# An antibody Fv on the helices and loop of SphR

The binder in this case covered a surface built from several helices and a tyrosine-rich loop, with arginines and lysines exposed among acidic and aromatic side chains. The target was the alkaline phosphatase synthesis transcriptional regulatory protein SphR, from the Terrabacteria group, or possibly one domain of it.

Target sequence: MAIRDGKTVDLTAKEYDLIELLMRNPRRVYSRENLMNVVWGYAYAGDYRTVDVHIRRLREKLEKNPAEPEYIMTKWGVGYYFKG

Starting Fv: VH: QVQLQQSGPELVRPGASVKISCKASGYTSDVVIVNWVKQRPGQGLEWIGWIDPEDGKPKYNEKFKGKATLTVDKSSSTAFMQLSSLTSEDSAVYFCATVDDSGHQYWGQGTTVTVSS VL: DIVMTQAAFSNPVTLGTSASISCRSSKSLVYSDGNNALYWYLQRPGQSPQLLIYRASYRASGVPDRFSGSGSGTDFALRISRVEAEDVGVYYCGQNLQDTTTFGTGTKLELK

Structures and outcomes alike were computed, and no experiment backed any judgment of binding. At each step a script applied swaps to the best design so far, the incumbent. Numbering is sequential along each chain. Binder residues carry the label VH or VL, and unlabelled residues belong to the target.

## The VH loops along the arginine-rich helix

Step 1, VH V32Q/D100M, was predicted to be severely damaging. VH Val32 had rested against Thr50, Val53 and His54, while VH Asp100 had formed a backbone hydrogen bond with Tyr44. The variant could not be placed with confidence. A longer, polar glutamine may have fitted poorly where valine sat, but the methionine could also have been responsible.

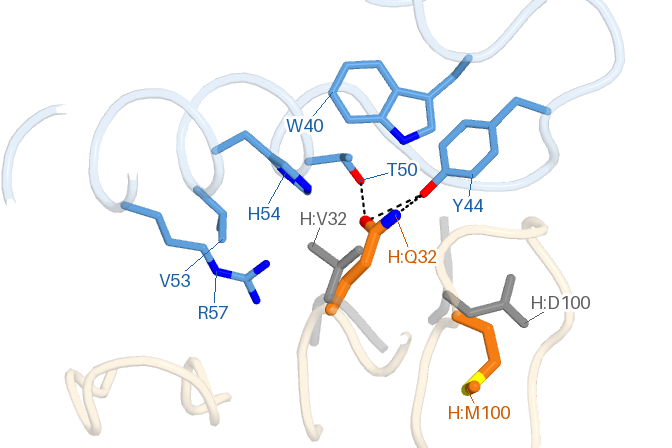
VH V32Q/D100M near Tyr44, Thr50, Val53 and His54, with old side chains gray, new ones orange and target residues blue. Here and below, any dashes link polar atoms that lie close in one sampled model; only those that persist from model to model count as bonds in the text.

Step 2 combined VH W50D/D52E with VL D33F/N35S and was expected to reduce affinity. VH Asp50 traded tryptophan's packing on Val53 for a salt bridge to Arg49, and VH Glu52 still paired with Arg56 and Arg57. VL Phe33 removed a like charge beside Glu33, and VL Ser35 hydrogen-bonded to Glu33 and Tyr48. However, VH Val32 left His54, VH Glu54 left Lys61, and new like-charge approaches arose elsewhere. The added ion pairing apparently did not repay these costs.

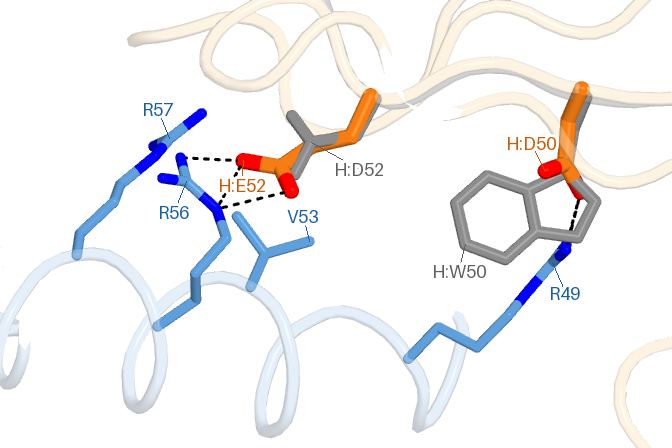
VH W50D/D52E near Arg49, Val53, Arg56 and Arg57, with the old binder laid onto the new pose.

In step 3, VH V32I with VL N35I was predicted to diminish binding. VH Ile32 kept Thr50 and His54 and gained a backbone hydrogen bond with Arg57, but lost Val53. VL Ile35, like the asparagine before it, only grazed Tyr48. VH Asp30 also lost Thr12, and VH Glu54 lost Lys61. Together with step 1, this suggested little room for a side chain larger than valine at VH 32.

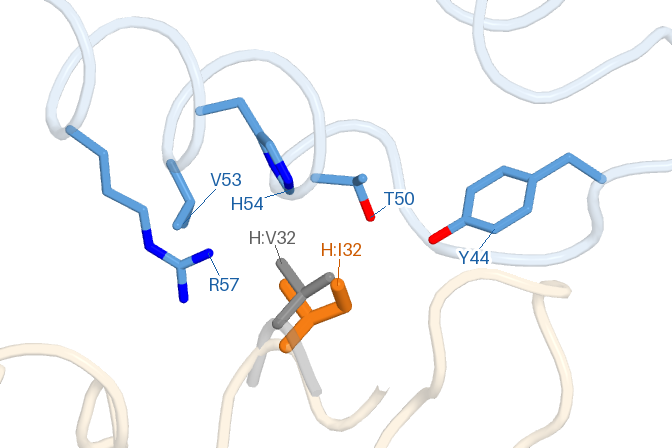
VH V32I among Thr50, Val53, His54 and Arg57.

Step 4, VH V31Y/D101L, was expected to hurt badly. VH Val31 had made a backbone hydrogen bond with Arg57. VH Asp101 had lain against Lys14 and hydrogen-bonded to Trp40 and His54, bonds that a leucine side chain cannot make. No reliable complex emerged, and the blame could not be divided between the swaps.

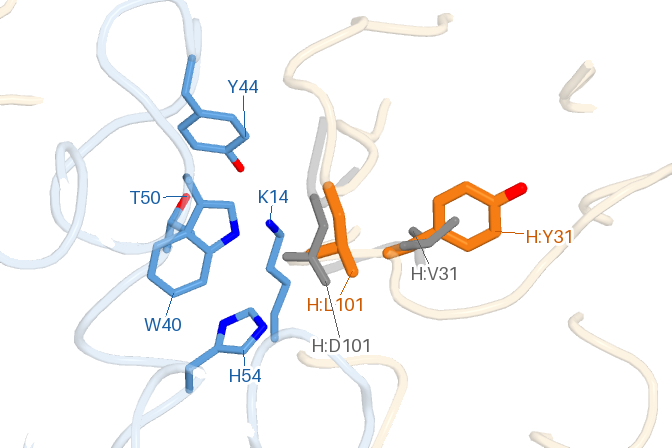
VH V31Y/D101L, with Lys14, Trp40 and His54 among the target residues shown.

## The rim and CDR-H2

Step 5, VH S102E with VL S32A, was predicted to be tolerated, with no real gain, so the starting design remained the incumbent. VH 102 merely brushed Tyr44 as either residue, and VL 32 went from no lasting contact to a faint one with Glu33. VL Asp33 gained a hydrogen bond to Asn37 while the salt bridge from VH Glu54 to Lys61 lapsed. Both swaps seemed too peripheral to matter much.

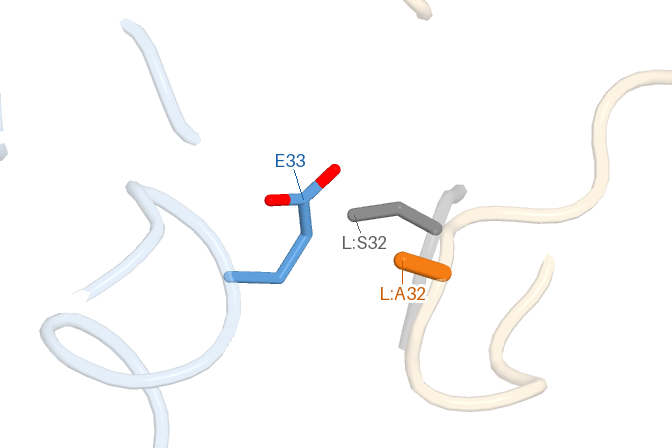
VL S32A beside Glu33, with the old binder superimposed on the new pose.

Step 6 paired VH V31N with VL D99E and was predicted to be damaging. VH Asn31 lost the backbone hydrogen bond with Arg57, whereas VL Glu99 formed one with Arg49, which the aspartate had hardly reached. VH Asp101, though unchanged, lost its bond to His54. The bonds surrendered may have been worth more than the one gained.

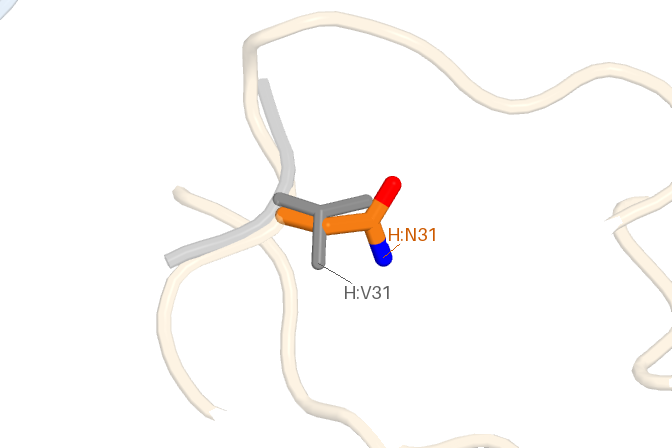
VH V31N, with no target residue near enough to be drawn.

Step 7, VH K57N with VL N96S, was predicted to boost binding and became the incumbent. VH Lys57 had held its positive charge close to Arg56. The neutral asparagine kept the packing and added a hydrogen bond to that arginine. VL Ser96 stayed against Asp47 but lost the hydrogen bond to it. Relief of repulsion at Arg56 was the likelier source of the gain, although neither swap was tested alone.

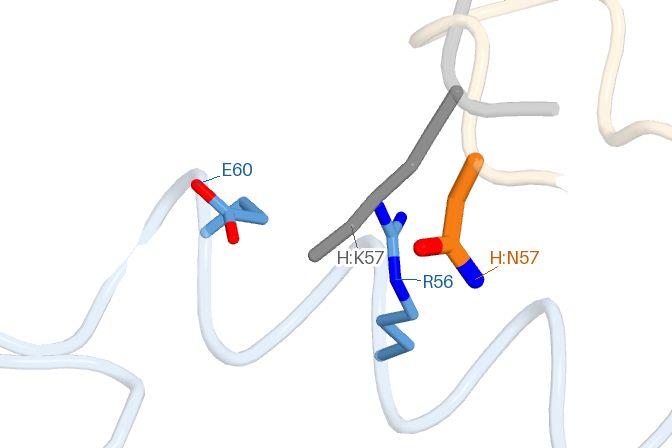
VH K57N beside Arg56 and Glu60.

In step 8, VH D52Y with VL D99S was expected to reduce affinity sharply. VH Asp52 had formed salt bridges with Arg56 and Arg57, whereas VL Asp99 had only skimmed Arg49. The variant had no dependable binding mode. Replacing a compact countercharge with a bulky neutral ring was the more plausible cause.

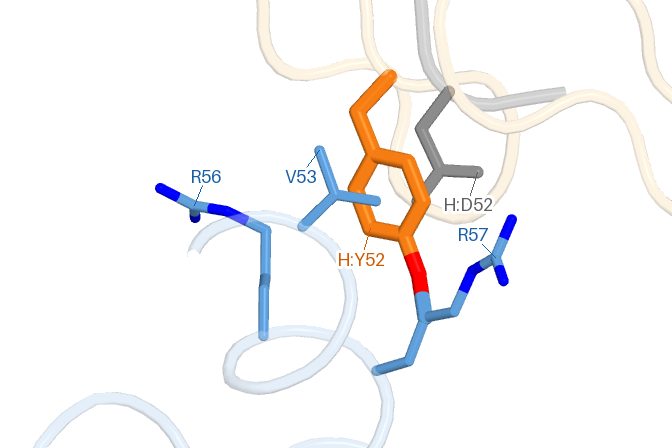
VH D52Y near Val53, Arg56 and Arg57.

## CDR-H3 and its neighbors around the target loop

Step 9, VH D100Y/S102K/G103N with VL S32H, was predicted to diminish binding greatly. In the incumbent, VH Asp100 had a backbone bond with Tyr44, VH Ser102 and VH Gly103 lay lightly along the same loop, and VL Ser32 hydrogen-bonded to Glu33. No trustworthy arrangement was found for the variant. Larger side chains, and the loss of glycine's flexibility, may have kept CDR-H3 from following the target loop.

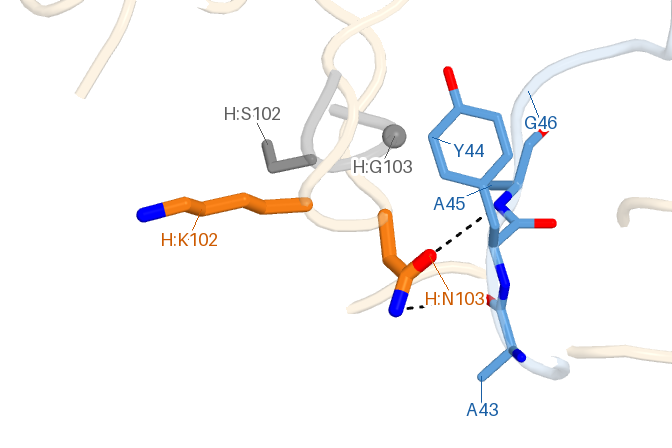
VH S102K/G103N along Ala43, Tyr44, Ala45 and Gly46.

Step 10, VH S102A with VL R55F, was expected to hurt. VL Arg55 had touched Met36 and hydrogen-bonded to the backbone of Tyr44. Phenylalanine, unable to donate such a bond, settled against Gly46 and Tyr48, while VH Ala102 remained marginal. New contacts formed with Trp40 and Tyr48, but VH Val32 lost Val53 and His54, and VH Glu54 lost Lys61. The aromatic packing seemed a poor exchange for the polar anchor.

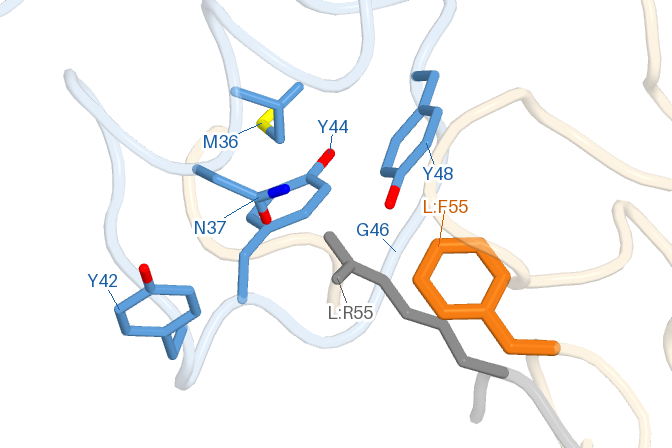
VL R55F near Met36, Tyr44, Gly46 and Tyr48.

For step 11, VH E54D/D101L, the prediction was severe damage. VH Glu54 had lain on Arg57 and paired with Lys61, and leucine again displaced the carboxylate bonded to Trp40 and His54. The complex could not be modelled confidently. Since the Lys61 bridge had lapsed harmlessly in step 5, suspicion fell more on the leucine.

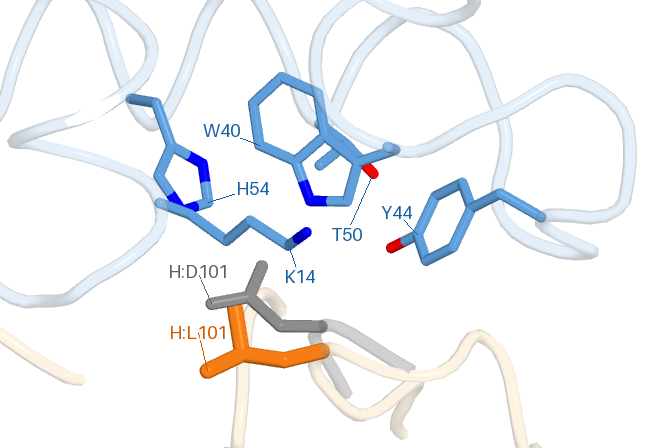
VH D101L among Lys14, Trp40, Tyr44 and His54.

Step 12 joined VH D30Y/N57H to VL Y58T/D99E and was predicted to be highly damaging. VH Tyr30 lost the contact with Thr12, and VH His57 still lay on Arg56 but without the hydrogen bond. VL Thr58 gave up a faint contact with Tyr42, while VL Glu99 again made a backbone bond with Arg49. Elsewhere, despite some new contacts, VH Val32 lost Val53, VH Ile33 lost Arg49 and VH Asp101 lost its bond to Trp40. The damage appeared to be spread across the interface.

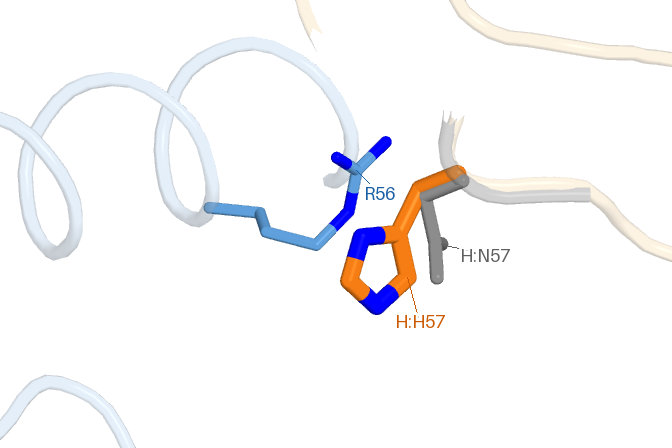
VH N57H against Arg56.

Step 13, VH D101L with VL Y31D, was expected to cut affinity steeply. Besides the bonds to Trp40 and His54, it removed the VL ring that had rested on Tyr48, and no convincing complex resulted. VH D101L had now fared very poorly with three different partners, which implicated it strongly without isolating it.

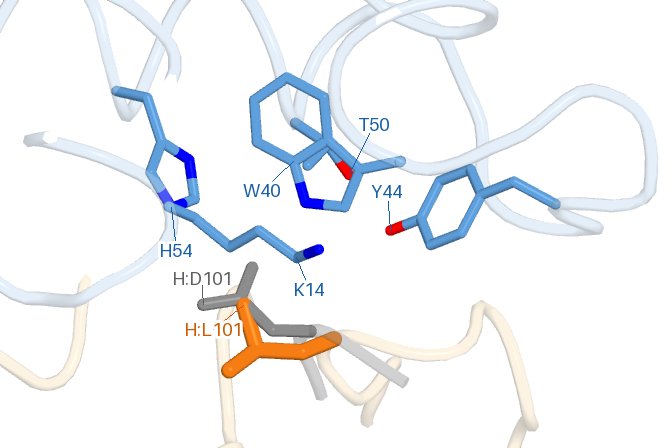
VH D101L near Lys14, Trp40, Thr50 and His54.

## The surroundings of Ala45 and Asp47

Step 14, VH D55S/Q105N with VL Y39V/S96N, was predicted to be advantageous and was carried forward. VH Ser55 gave up a salt bridge to Arg56 and lay faintly against Glu60. VH Asp52 also lost its Arg56 bridge but gained packing on Val53, and VH Asn57 added a hydrogen bond to Glu60. VH Asn105 came just within reach of Ala45. VL Val39 abandoned the tyrosine's contacts with Gly46 and Asp47, while the restored VL Asn96 stayed on Asp47. Removing an acid near Glu60 may have helped, but with so much lost, the contacts did not fully explain the gain.

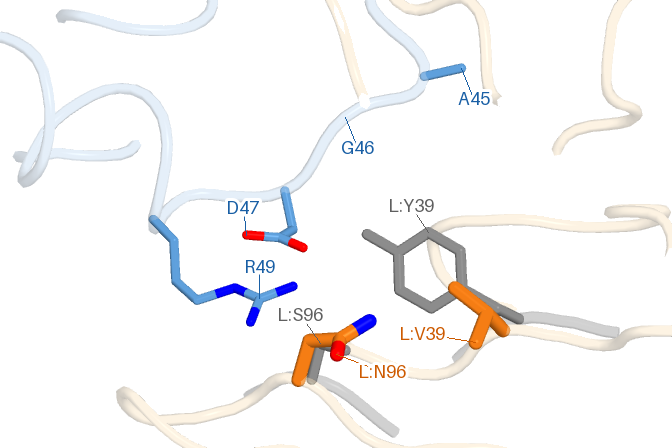
VL Y39V/S96N near Ala45, Gly46, Asp47 and Arg49.

Step 15, VL S32K/A60Y, was expected to enhance affinity and replaced the incumbent. VL Lys32 exchanged serine's hydrogen bond to Glu33 for one to the backbone of Gly77. VL Tyr60 lay against Ala45, where alanine had made no sustained contact. Both longer side chains reached additional surface at the margins, and either could have supplied the benefit.

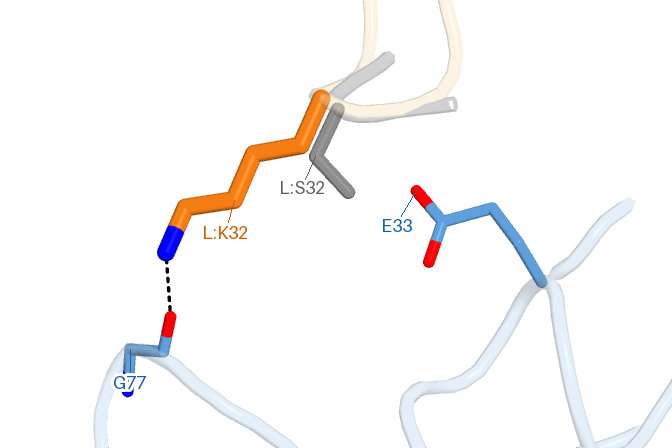
VL S32K with Glu33 and Gly77.

In step 16, VH V31L/I33Y was predicted to leave binding about the same and was not kept. VH Leu31 preserved the backbone bond with Arg57. VH Tyr33 lay on Arg49 as isoleucine had and added a hydrogen bond to Asp47. Further bonds linked VH Val32 to Arg57 and VL Thr101 to Arg49. Such bonds may do little more than replace those made with water.

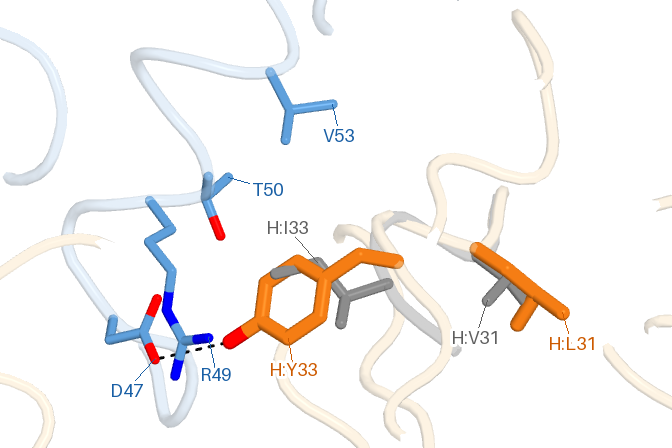
VH V31L/I33Y near Asp47, Arg49, Thr50 and Val53.

Step 17, VH I33Y with VL N96S, was expected neither to help nor to hurt, and the incumbent stood. The tyrosine reproduced the contacts of step 16, and VL Ser96 added a hydrogen bond to Asp47 while keeping its packing there. Extra bonding to Asp47 again brought no evident reward.

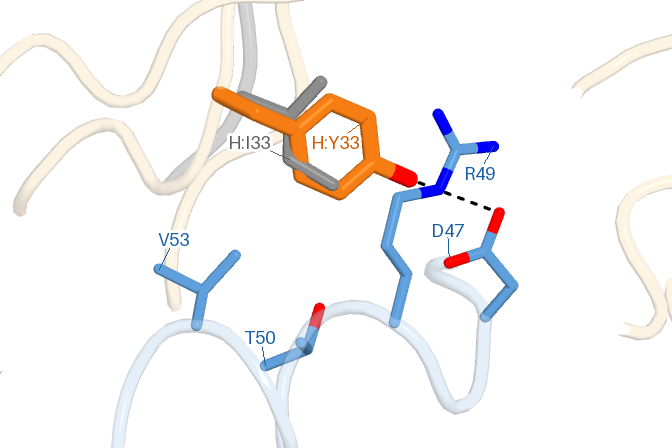
VH I33Y beside Asp47 and Arg49.

## The interface as a whole

The best design was that of step 15, carrying VH D55S/K57N/Q105N and VL S32K/Y39V/A60Y. Its interface was modelled with confidence, and its predicted binding was far better than that of the starting Fv.

Final Fv: VH: QVQLQQSGPELVRPGASVKISCKASGYTSDVVIVNWVKQRPGQGLEWIGWIDPESGNPKYNEKFKGKATLTVDKSSSTAFMQLSSLTSEDSAVYFCATVDDSGHNYWGQGTTVTVSS VL: DIVMTQAAFSNPVTLGTSASISCRSSKSLVYKDGNNALVWYLQRPGQSPQLLIYRASYRYSGVPDRFSGSGSGTDFALRISRVEAEDVGVYYCGQNLQDTTTFGTGTKLELK

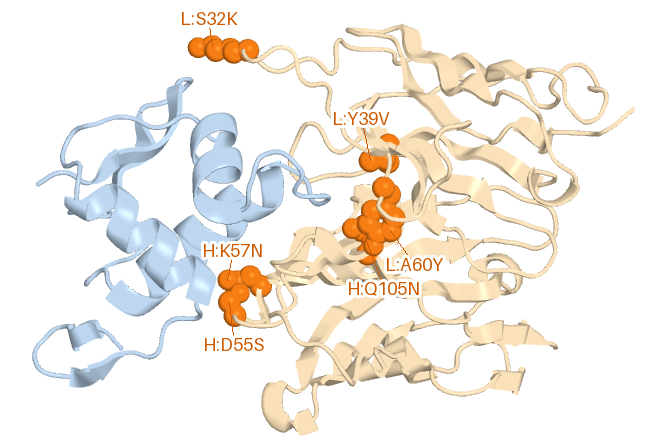
The final complex, with the target pale blue, the binder pale orange and side chains that differ from the start as orange spheres.

Although swaps were always tested in groups, the predictions favored a consistent pattern. On the helices, they favored a compact valine at VH 32 against Thr50, Val53 and His54, tryptophan at VH 50 over Arg49 and Val53, and valine or leucine at VH 31 to hold the backbone bond with Arg57. They favored aspartate at VH 101 for Trp40 and His54, and at VH 52 for Arg57. Beside Arg56 and Glu60, neutral polar residues at VH 55 and VH 57 did well.

Along the target loop, the predictions favored backbone hydrogen bonds from VL Tyr54, VL Arg55 and VH Asn105, the retention of VH Asp100 and VH Gly103, and aromatic cover from VL Tyr31 on Tyr48 and VL Tyr60 on Ala45. Lysine at VL 32 reached out to Gly77.

They argued against leucine at VH 101, added bulk at VH 32, VH 52 or VH 100, a positive charge beside Arg56, and the loss of the hydrogen-bond donor at VL 55. New bonds to Asp47 or Arg49 were not enough to improve predicted binding.